Interviewer: The target is an AraC/XylS family transcriptional regulator from Enterobacteriaceae, and the sequence here may be only one domain of it.
Target sequence: MRARCSSSGSRICPAQVRQLIMLSPAQAWSVSRVAKMLFLGESTLRRRLQQESQSFRQIVEEVRMAHALGQLQTTSRPIGEIAQNSGYQSGSRFTARFRQHYGLLPKHVR
Starting nanobody, the binder: QVQLQESGGGLVQAGGSLRLSCAVSGITDSNYLSYWYRQAPGKQRELVAIIGSGPHDFYADSAKGRFTISRDNTKNTVYLQMDNLKPEDTAVYYCNAEDRGRRYWGQGTQVTVSS

Modelled complex:
């Protein structure tokens, strides 16, 4: 069960990090970059995510996979192009991570 | 050289609206991220909104539903439309841009919301 995010509008929670990654899922995202955007120390950001039982890497992958699924279901773009637009440089790695995340191959959700 | 100049701040009654502008020059990357931050007296500077080249924008929880960030690429200007303003929105608002890993700041514009 995930820990509850603070109800104050000034506290950082996983949903806000998710929104930041959604700005451009394919960009090179790091804890350092997001911490700078939020005027936080890196260790503070990691600790706040851990308090919510989340990791930065999981959030990035979750956003990238949701973005990829949306493109697979709404466009006819080649799967390799969708992989790149979702931040994966290798189509085979994308396919493996997508199957691990959703239990289906990318071609099977179109 | 990157330069940012904010304008549009002022005094407004609670429930009112303001539109802040940030004139941007010297940016070479068309995919740059633009930010609005604010800092109230005695508080840390906090992120308000971000706009990039993609279809999604970021809003802090305090801004969602009331503030809208936008960008006019023909004028190289970033806007923050602020509606239903509250006294707790009183702050200096700063425009910021990130270009090729470097962050550039404007001078800030004062927004004061009276009850």
């Amino acid at each position: 069960m995930r820990a509850r995010c603070s109800s104050s509008g000034s506290r950082i929670c996983p949903a806000q990090v998710r929104q930041l990654i959604m700005l451009s899922p394919a960009q090179a995202w790091s804890v350092s970059r997001v911490a700078k955007m939020l005027f936080l120390g890196e260790s503070t950001l990691r600790r706040r995510l851990q308090q919510e039982s989340q990791s930065f890497r999981q959030i990035v992958e979750e956003v990238r996979m949701a973005h990829a699924l949306g493109q697979l279901q709404t466009t006819s773009r080649p799967i390799g192009e969708i992989a790149q637009n979702s931040g994966y440089q290798s189509g085979s790695r994308f396919t493996a991570r997508f199957r691990q995340h959703y239990g289906l191959l990318p071609k099977h959700v179109r | 050289q990157v330069q940012l100049q904010e304008s549009g701040g002022g005094l407004v009654q609670a429930g009112g609206s303001l539109r802040l502008s940030c004139a941007v020059s010297g940016i070479t990357d068309s995919n740059y991220l633009s930010y609005w931050y604010r800092q109230a007296p005695g508080k840390q500077r906090e992120l308000v909104a971000i706009i990039g080249s993609g279809p999604h924008d970021f809003y802090a929880d305090s801004a969602k539903g009331r503030f809208t960030i936008s960008r006019d690429n023909t004028k190289n200007t970033v806007y923050l439309q602020m509606d239903n303003l509250k006294p707790e929105d009183t702050a200096v608002y700063y425009c910021n841009a990130e270009d090729r890993g470097r962050r550039y700041w404007g001078q800030g514009t004062q927004v004061t919301v009276s009850s």
Residues are numbered sequentially along each chain. The structures and effects discussed here come from a structure prediction model, not from measurement, and real binding may differ. The first variant is R103D, in the binder's CDR3. How does it fare?

Designer: It is a predicted loss, so the starting design remains the best design so far. Arg103 only grazes the target's Lys36 and Met37, while Asp103 forms a salt bridge with Lys36. On paper that looks like an improvement, so the contacts don't explain the result. A new salt bridge is evidently no guarantee of a better prediction.

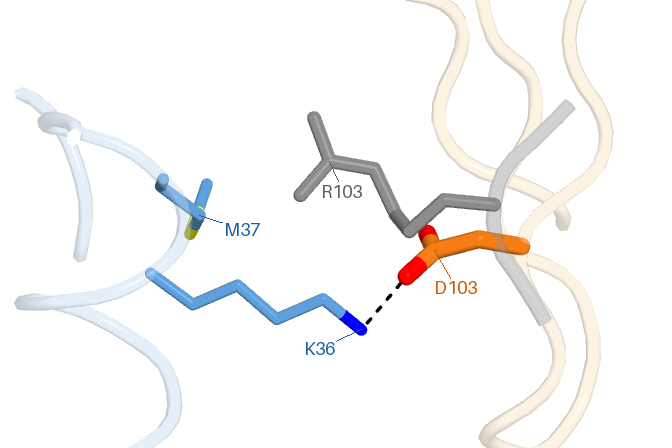
R103D in close-up, with the old side chain in gray, the new one in orange and the target's Lys36 and Met37 in blue. The close-ups each come from a single predicted structure, whose polar contacts are dashed; a bond that most other predictions lack is treated as absent in the text.

Interviewer: Next comes L33I, in CDR1, again on the starting design. What does swapping one aliphatic residue for its isomer do?

Designer: Predicted affinity falls sharply, and the substitution is dropped. Leu33 makes light contact with the target's Arg33 and Met37. With Ile33 the model no longer settles on a placement it trusts, so there are no new contacts to compare. The two side chains are equally greasy and equal in size, but isoleucine branches closer to the backbone, and that difference in shape may be what matters.

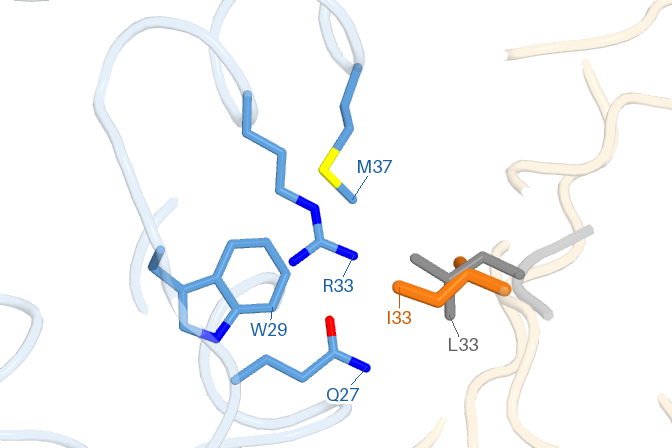
L33I in close-up, beside the target's Gln27, Trp29, Arg33 and Met37.

Interviewer: The next variant, L33D/F58L, pairs a change in CDR1 with one in CDR2. Does it help?

Designer: No, it is a large predicted loss, and the starting design stands. Before the change, Leu33 lightly touches the target's Arg33 and Met37, while Phe58 lies against Gln16, Gln19, Leu20 and Leu23. Afterwards the model offers no reliable pose. One substitution puts a charge where there was a greasy side chain, and the other removes an aromatic ring. Either could be harmful, and this pair can't say which one is.

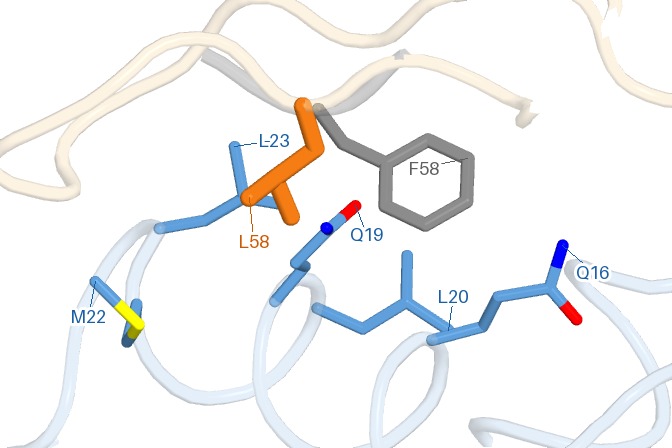
F58L laid onto the earlier design's pose, beside the target's Gln16, Gln19, Leu20, Met22 and Leu23.

Interviewer: D57T is also in CDR2, and it's made alone on the starting design. What happens?

Designer: A predicted gain, and D57T is carried forward. The residue's own contact hardly changes, since both Asp57 and Thr57 just brush the target's Leu23. Next door, though, the binder's His56 now rests on Leu23 as well as Met22. A likely reason is that threonine, uncharged and carrying a methyl group, is easier to place beside a leucine than a negatively charged aspartate.

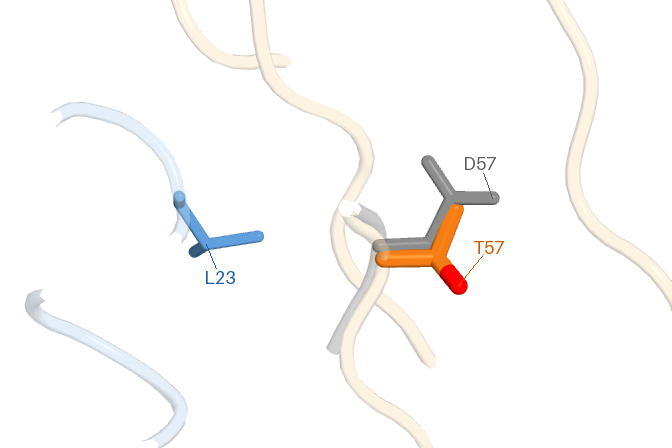
D57T in close-up, next to the target's Leu23.

Interviewer: With Thr57 in place, the next variant is G52I/E98D, which touches CDR2 and CDR3. How does it compare?

Designer: Much worse, by prediction, so neither substitution is kept. Asp98 preserves the salt bridge that Glu98 makes with the target's Arg33. Gly52 has only a light touch on Leu23, and Ile52 extends that to Ser24 and Gln27. Tyr37 of the binder also gains contact with Met37, but His56 comes away from Met22 and Phe58 from Gln16. The bulk of isoleucine may be disturbing its CDR2 neighbors, though the two changes came together and the blame can't be assigned.

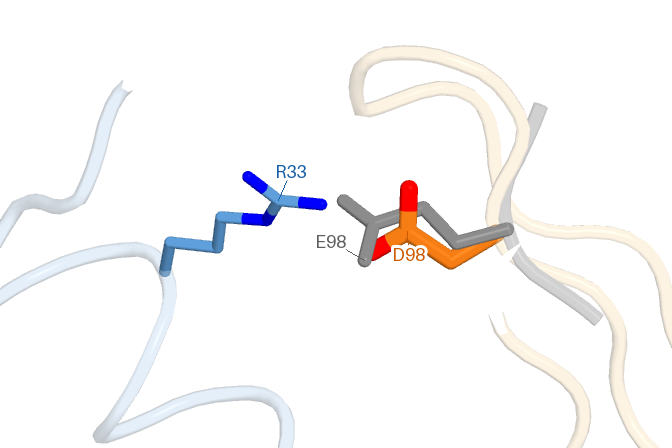
E98D from the G52I/E98D variant, facing the target's Arg33.

Interviewer: H56V replaces the CDR2 histidine with a small aliphatic residue. What does the model make of it?

Designer: It expects weaker binding, and His56 stays. The contacts look the same on both sides of the change: histidine and valine each sit against the target's Met22 and Leu23. What valine lacks is the polar ring, and that may be the cost here, even next to two greasy target residues.

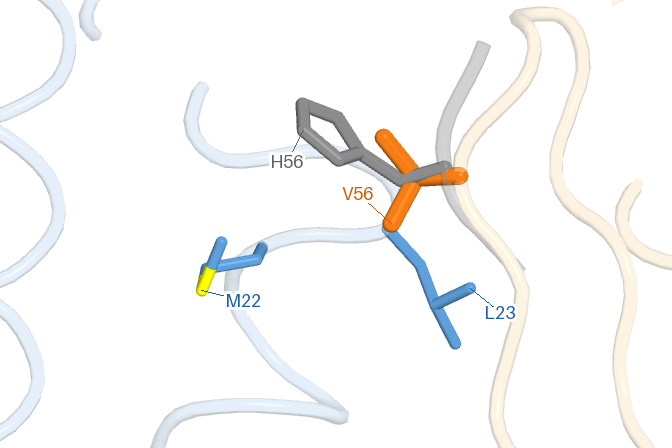
H56V in close-up, against the target's Met22 and Leu23.

Interviewer: T57N returns to the position that changed earlier. Is asparagine, also uncharged, as good as threonine?

Designer: Not according to the prediction, which is a loss, so Thr57 is retained. Asn57 brushes the target's Gln19 as well as Leu23, yet His56 loses its packing against Leu23. Asparagine is neutral but has no methyl group, so its more polar side chain may suit the neighborhood of Leu23 less well.

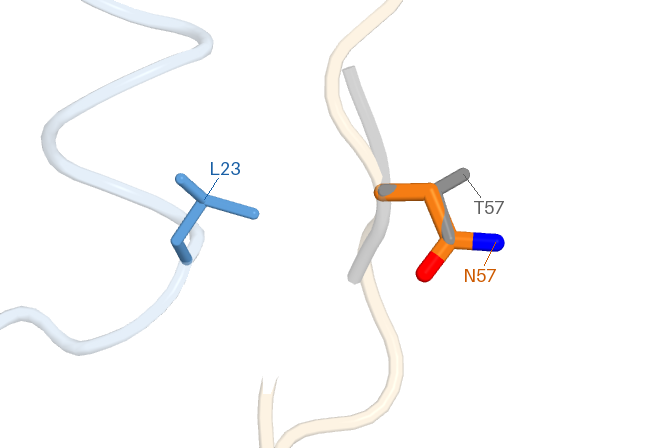
T57N in close-up, next to the target's Leu23.

Interviewer: L33I comes up again, this time on the design that carries Thr57. Does the new background change the answer?

Designer: It doesn't. This is another large predicted loss, and Leu33 remains. Here the contacts can be compared. Leu33 lightly touches the target's Leu23, Gln27, Trp29, Arg33 and Met37, whereas Ile33 reaches only Gln27 and Arg33. The contacts that vanish are the ones with Leu23, Trp29 and Met37, all largely apolar, which probably accounts for part of the drop.

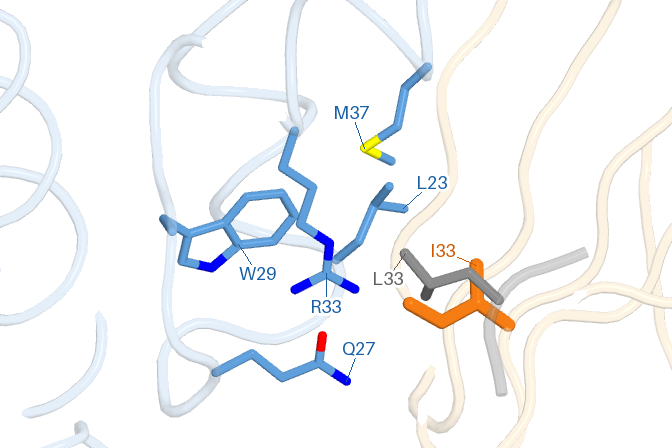
L33I on the Thr57 design, beside the target's Leu23, Gln27, Trp29, Arg33 and Met37.

Interviewer: The next variant is L33Y/G52S, so position 33 gets an aromatic ring and position 52 a small polar side chain. What is the result?

Designer: Predicted affinity rises, and both substitutions enter the best design so far. Tyr33 packs against the target's Leu23 and Met37 and hydrogen-bonds to Gln27, where Leu33 had only light contacts. Ser52 brushes Leu23 just as Gly52 did. Elsewhere in the binder, Tyr37 now meets Met37 and Leu47 meets the target's Leu38, while His56 leaves Met22. The larger aromatic side chain is a plausible source of the improvement, but Ser52 arrived with it and its share is unknown.

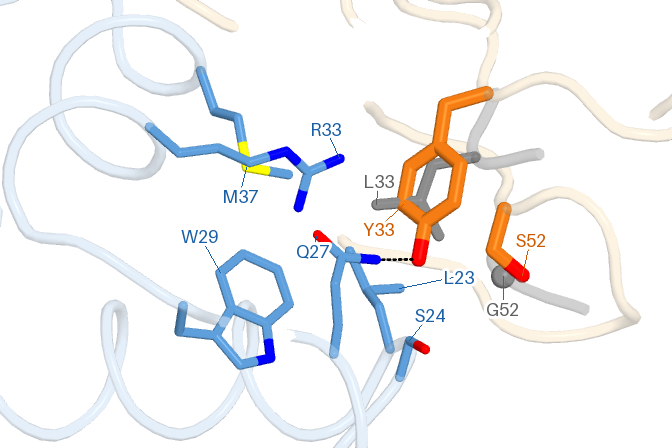
L33Y and G52S in close-up, with the target's Leu23, Ser24, Gln27, Trp29, Arg33 and Met37.

Interviewer: Y35E/H56V is next, which combines a CDR1 change with the valine seen before. How does the pair do?

Designer: Very poorly: the predicted loss is large, and neither substitution is adopted. In the best design so far, Tyr35 sits on the target's Met37 and His56 on Leu23. The variant gives no dependable pose in which to look for replacements. Glutamate would set a negative charge against a greasy methionine, a poor match in general, but this variant doesn't separate its effect from that of Val56.

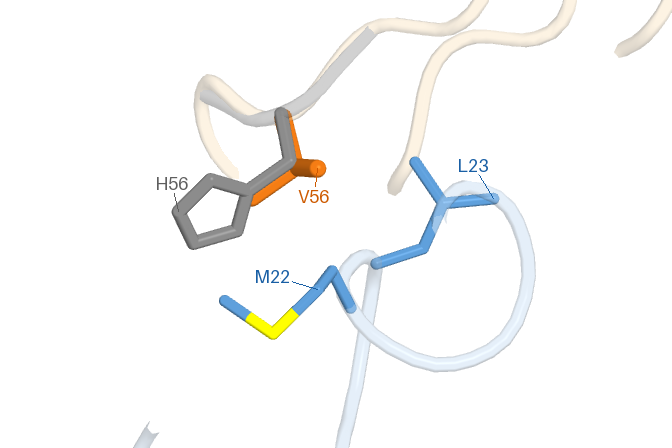
H56V from the Y35E/H56V variant, laid onto the earlier design's pose near the target's Met22 and Leu23.

Interviewer: Then H56V is made alone on the same design. What does it show?

Designer: A plain predicted loss, so His56 holds its place once more. Valine rests on the target's Leu23 as histidine does, so the listed contacts again show no difference, and the missing polar ring is still the simplest guess. The drop is smaller than the one for the pair, which suggests that Y35E adds a cost of its own.

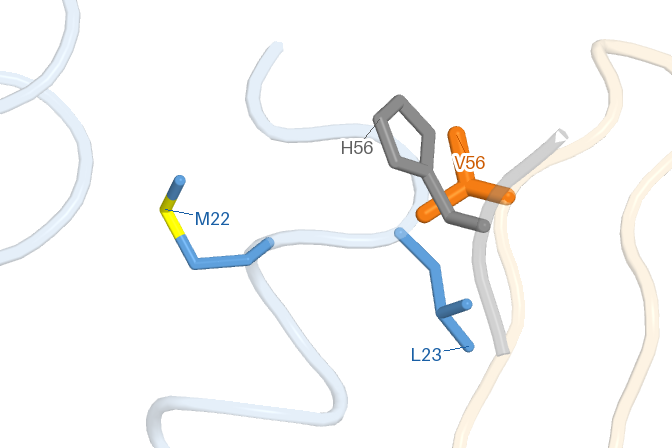
H56V alone, in close-up with the target's Met22 and Leu23.

Interviewer: F58Y/R100G makes one change in CDR2 and one in CDR3. Where does that leave the design?

Designer: Ahead, with a predicted gain, and both substitutions are carried forward. Tyr58 keeps the contacts Phe58 had with the target's Gln19, Leu20 and Leu23. Position 100 has no steady contact with the target either before or after. Arg103 now packs along Lys36, while Tyr33 gives up its packing on Met37. Tyrosine's added hydroxyl may suit a surface that mixes glutamine with leucines, but the pair doesn't reveal which substitution matters.

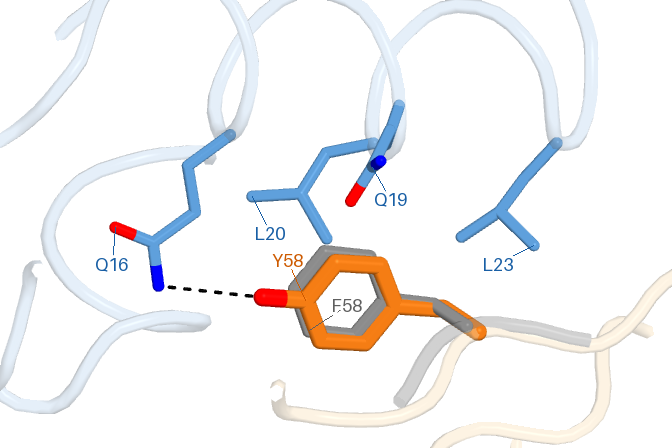
F58Y from the F58Y/R100G variant, over the target's Gln16, Gln19, Leu20 and Leu23.

Interviewer: H56F gives position 56 a ring again, but a greasy one. Is that an acceptable stand-in for histidine?

Designer: The model says no, and by a wide margin, so His56 remains. Phe56 still packs on the target's Leu23, and the binder's Lys64 picks up a hydrogen bond to Gln19. Against that, Tyr37 loses its hydrogen bond to the backbone of Lys36, and Arg103 loses its packing on the same residue. Phenylalanine keeps the aromaticity but not the polarity, so together with the valine results this hints that histidine's polar character is what counts.

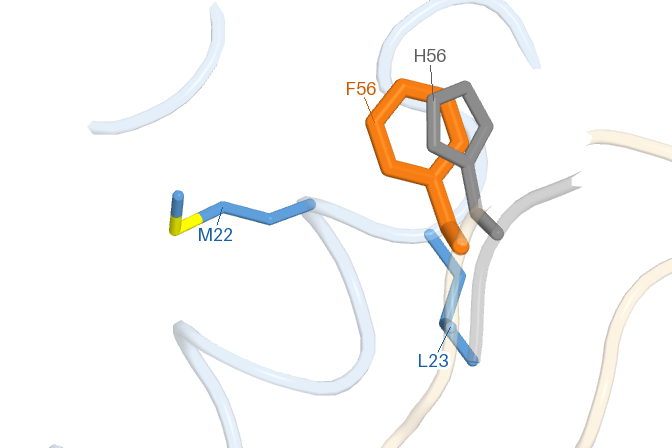
H56F in close-up, against the target's Met22 and Leu23.

Interviewer: Y33K/Y35F alters two CDR1 tyrosines at once. What is the effect?

Designer: A steep predicted fall, and both tyrosines stay. Tyr33 hydrogen-bonds to the target's Gln27, and Tyr35 packs on Met37. Once both are changed, the model can't place the binder with confidence. Lysine brings a positive charge close to the target's Arg33, which may be unfavorable, but Phe35 could be contributing too.

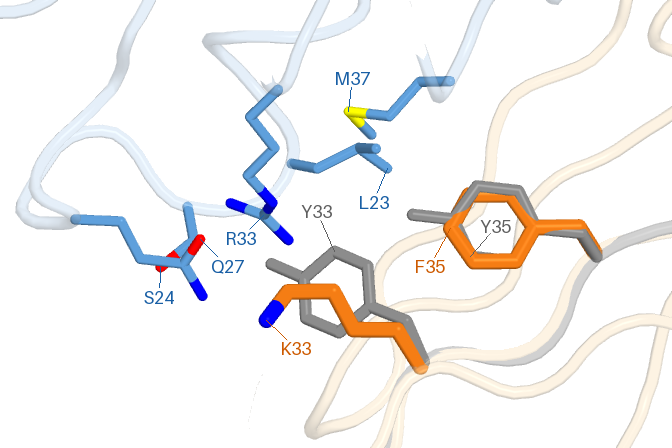
Y33K and Y35F laid onto the earlier design's pose, near the target's Leu23, Ser24, Gln27, Arg33 and Met37.

Interviewer: I50M trades one greasy CDR2 residue for another. Can the design absorb it?

Designer: Apparently not. The predicted loss is large, and Ile50 is kept. Ile50 packs on the target's Leu23, but in the variant the binder is modelled in a different pose, where Met50 merely skims Gln73. Methionine is longer and more flexible than isoleucine, so it may not fill the same space, though the contacts alone don't show why the whole pose moves.

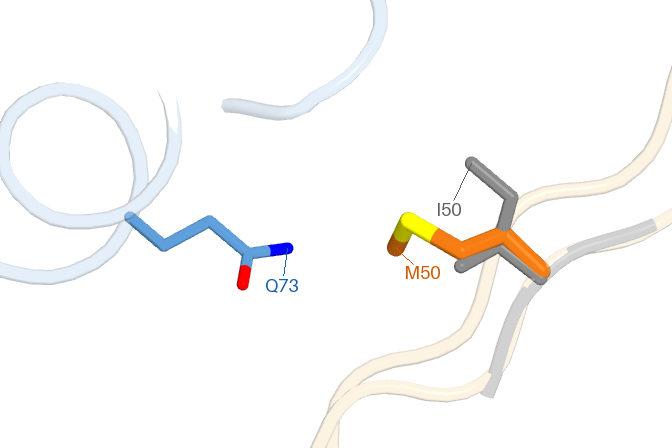
I50M with the old binder laid onto the new pose, near the target's Gln73.

Interviewer: T57M/Y58S changes two neighbors in CDR2. What does the prediction say?

Designer: It is far worse than the best design so far, which is left unchanged. Thr57 has its light contact with the target's Leu23, and Tyr58 covers Gln19, Leu20 and Leu23. With the pair in place, no trustworthy pose emerges. Serine is too small to cover what tyrosine covers, which could well be damaging, but the effect of Met57 is mixed in.

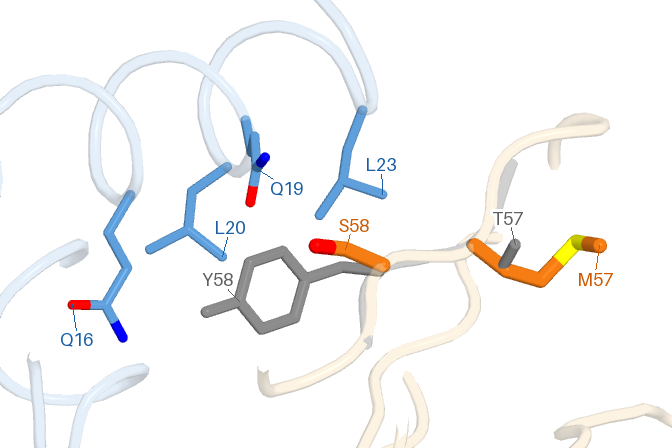
T57M and Y58S laid onto the earlier design's pose, over the target's Gln16, Gln19, Leu20 and Leu23.

Interviewer: R103V goes back to CDR3, where arginine now packs on Lys36. What does valine do there?

Designer: It brings a large predicted loss, and Arg103 stays. The pose shifts, leaving Val103 against the target's Gln19 instead of Lys36. Tyr37 loses its hydrogen bond to the Lys36 backbone, and Tyr58 loses its packing on Leu23. Valine, like the aspartate tried earlier, is much shorter than arginine, so the long side chain may be what this position needs.

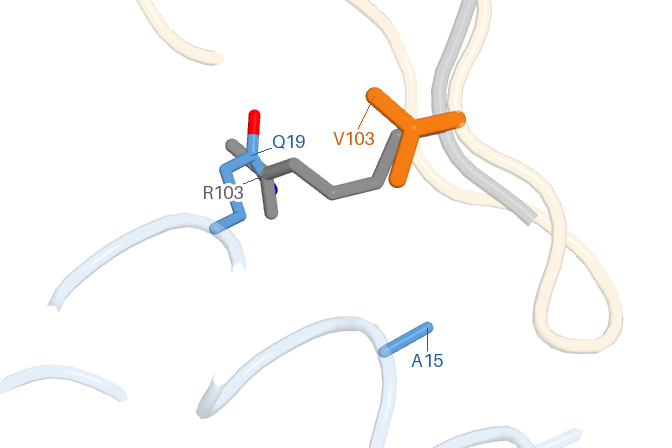
R103V with the old binder laid onto the new pose, near the target's Ala15 and Gln19.

Interviewer: Y33G/Y58W removes one side chain and enlarges another. Which way does the prediction go?

Designer: Sharply down, and both tyrosines remain. They supply the hydrogen bond to the target's Gln27 and the packing on Gln19, Leu20 and Leu23. The variant has no credible pose. Glycine leaves nothing at position 33 to reach the target, which is a reasonable suspect, but whether Trp58 is tolerated by itself remains unknown.

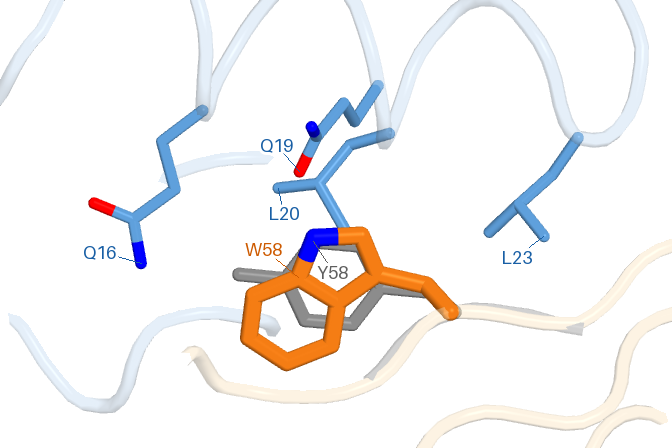
Y58W from the Y33G/Y58W variant, laid onto the earlier design's pose over the target's Gln16, Gln19, Leu20 and Leu23.

Interviewer: Y33W puts the largest aromatic side chain at position 33, with nothing else changed. How does it do?

Designer: It is a predicted gain, and Trp33 joins the design. The hydrogen bond to the target's Gln27 is no longer there, but Trp33 packs against Leu23, Ser24, Trp29 and Met37, and Arg103 adds contact with Met37. The broader aromatic surface probably more than makes up for the lost polar contact.

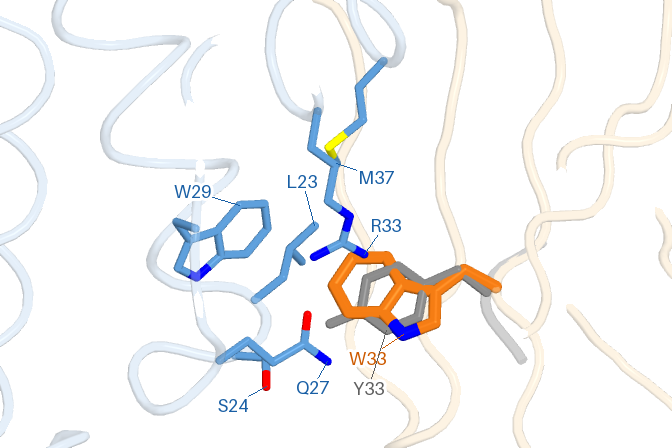
Y33W in close-up, among the target's Leu23, Ser24, Gln27, Trp29, Arg33 and Met37.

Interviewer: So which design finishes as the best overall?

Designer: The one with Trp33, which combines L33W/G52S/D57T/F58Y/R100G relative to the start. It is predicted to be far better than the starting design, and its modelled interface is confident.
Final design: QVQLQESGGGLVQAGGSLRLSCAVSGITDSNYWSYWYRQAPGKQRELVAIISSGPHTYYADSAKGRFTISRDNTKNTVYLQMDNLKPEDTAVYYCNAEDGGRRYWGQGTQVTVSS

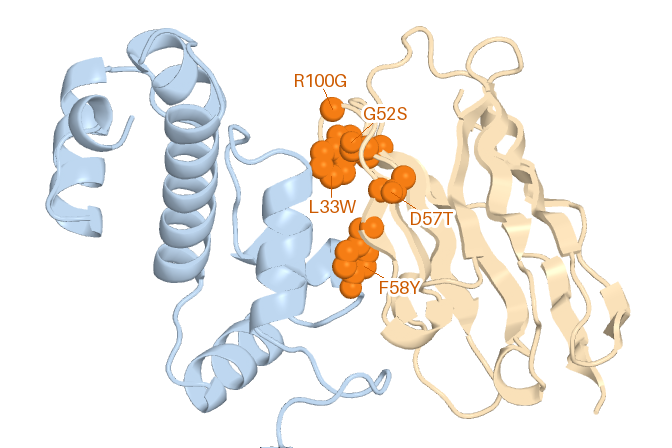
The whole final complex, with the target in pale blue, the binder in pale orange and the side chains that differ from the start as orange spheres.

Interviewer: What, then, does this target want from a binder?

Designer: The predictions favor a greasy, largely aromatic surface over the target's Leu23 and Met37, with a few polar groups around it. Position 33 is the clearest case. Tryptophan beats tyrosine in a direct comparison, and isoleucine fails twice. Aspartate, lysine and glycine fail there too, though only alongside other changes.

In CDR2, Ile50 packs on Leu23, and methionine doesn't replace it. Position 56 favors histidine, since valine and phenylalanine each lose when tried alone. Position 57 favors threonine over aspartate and asparagine. Position 58 seems to want an aromatic residue that covers Gln19, Leu20 and Leu23. Tyrosine serves well there, but every change at 58 came with another one, so that lesson is tentative.

Arg103 is best left long, as both aspartate and valine do worse. Tyr35, on Met37, also looks worth keeping, though it was never changed alone. Glu98 pairs with the target's Arg33, a sensible match of charges that was not tested by itself. Tyr37, Arg45 and Trp105 complete the interface around Met37 and Phe39, and none of them was varied.

What to avoid is shrinking or charging the side chains that cover Leu23 and Met37, or assuming that a similar residue will do. Nor should a new contact be trusted by itself: the salt bridge from Asp103 came with a predicted loss.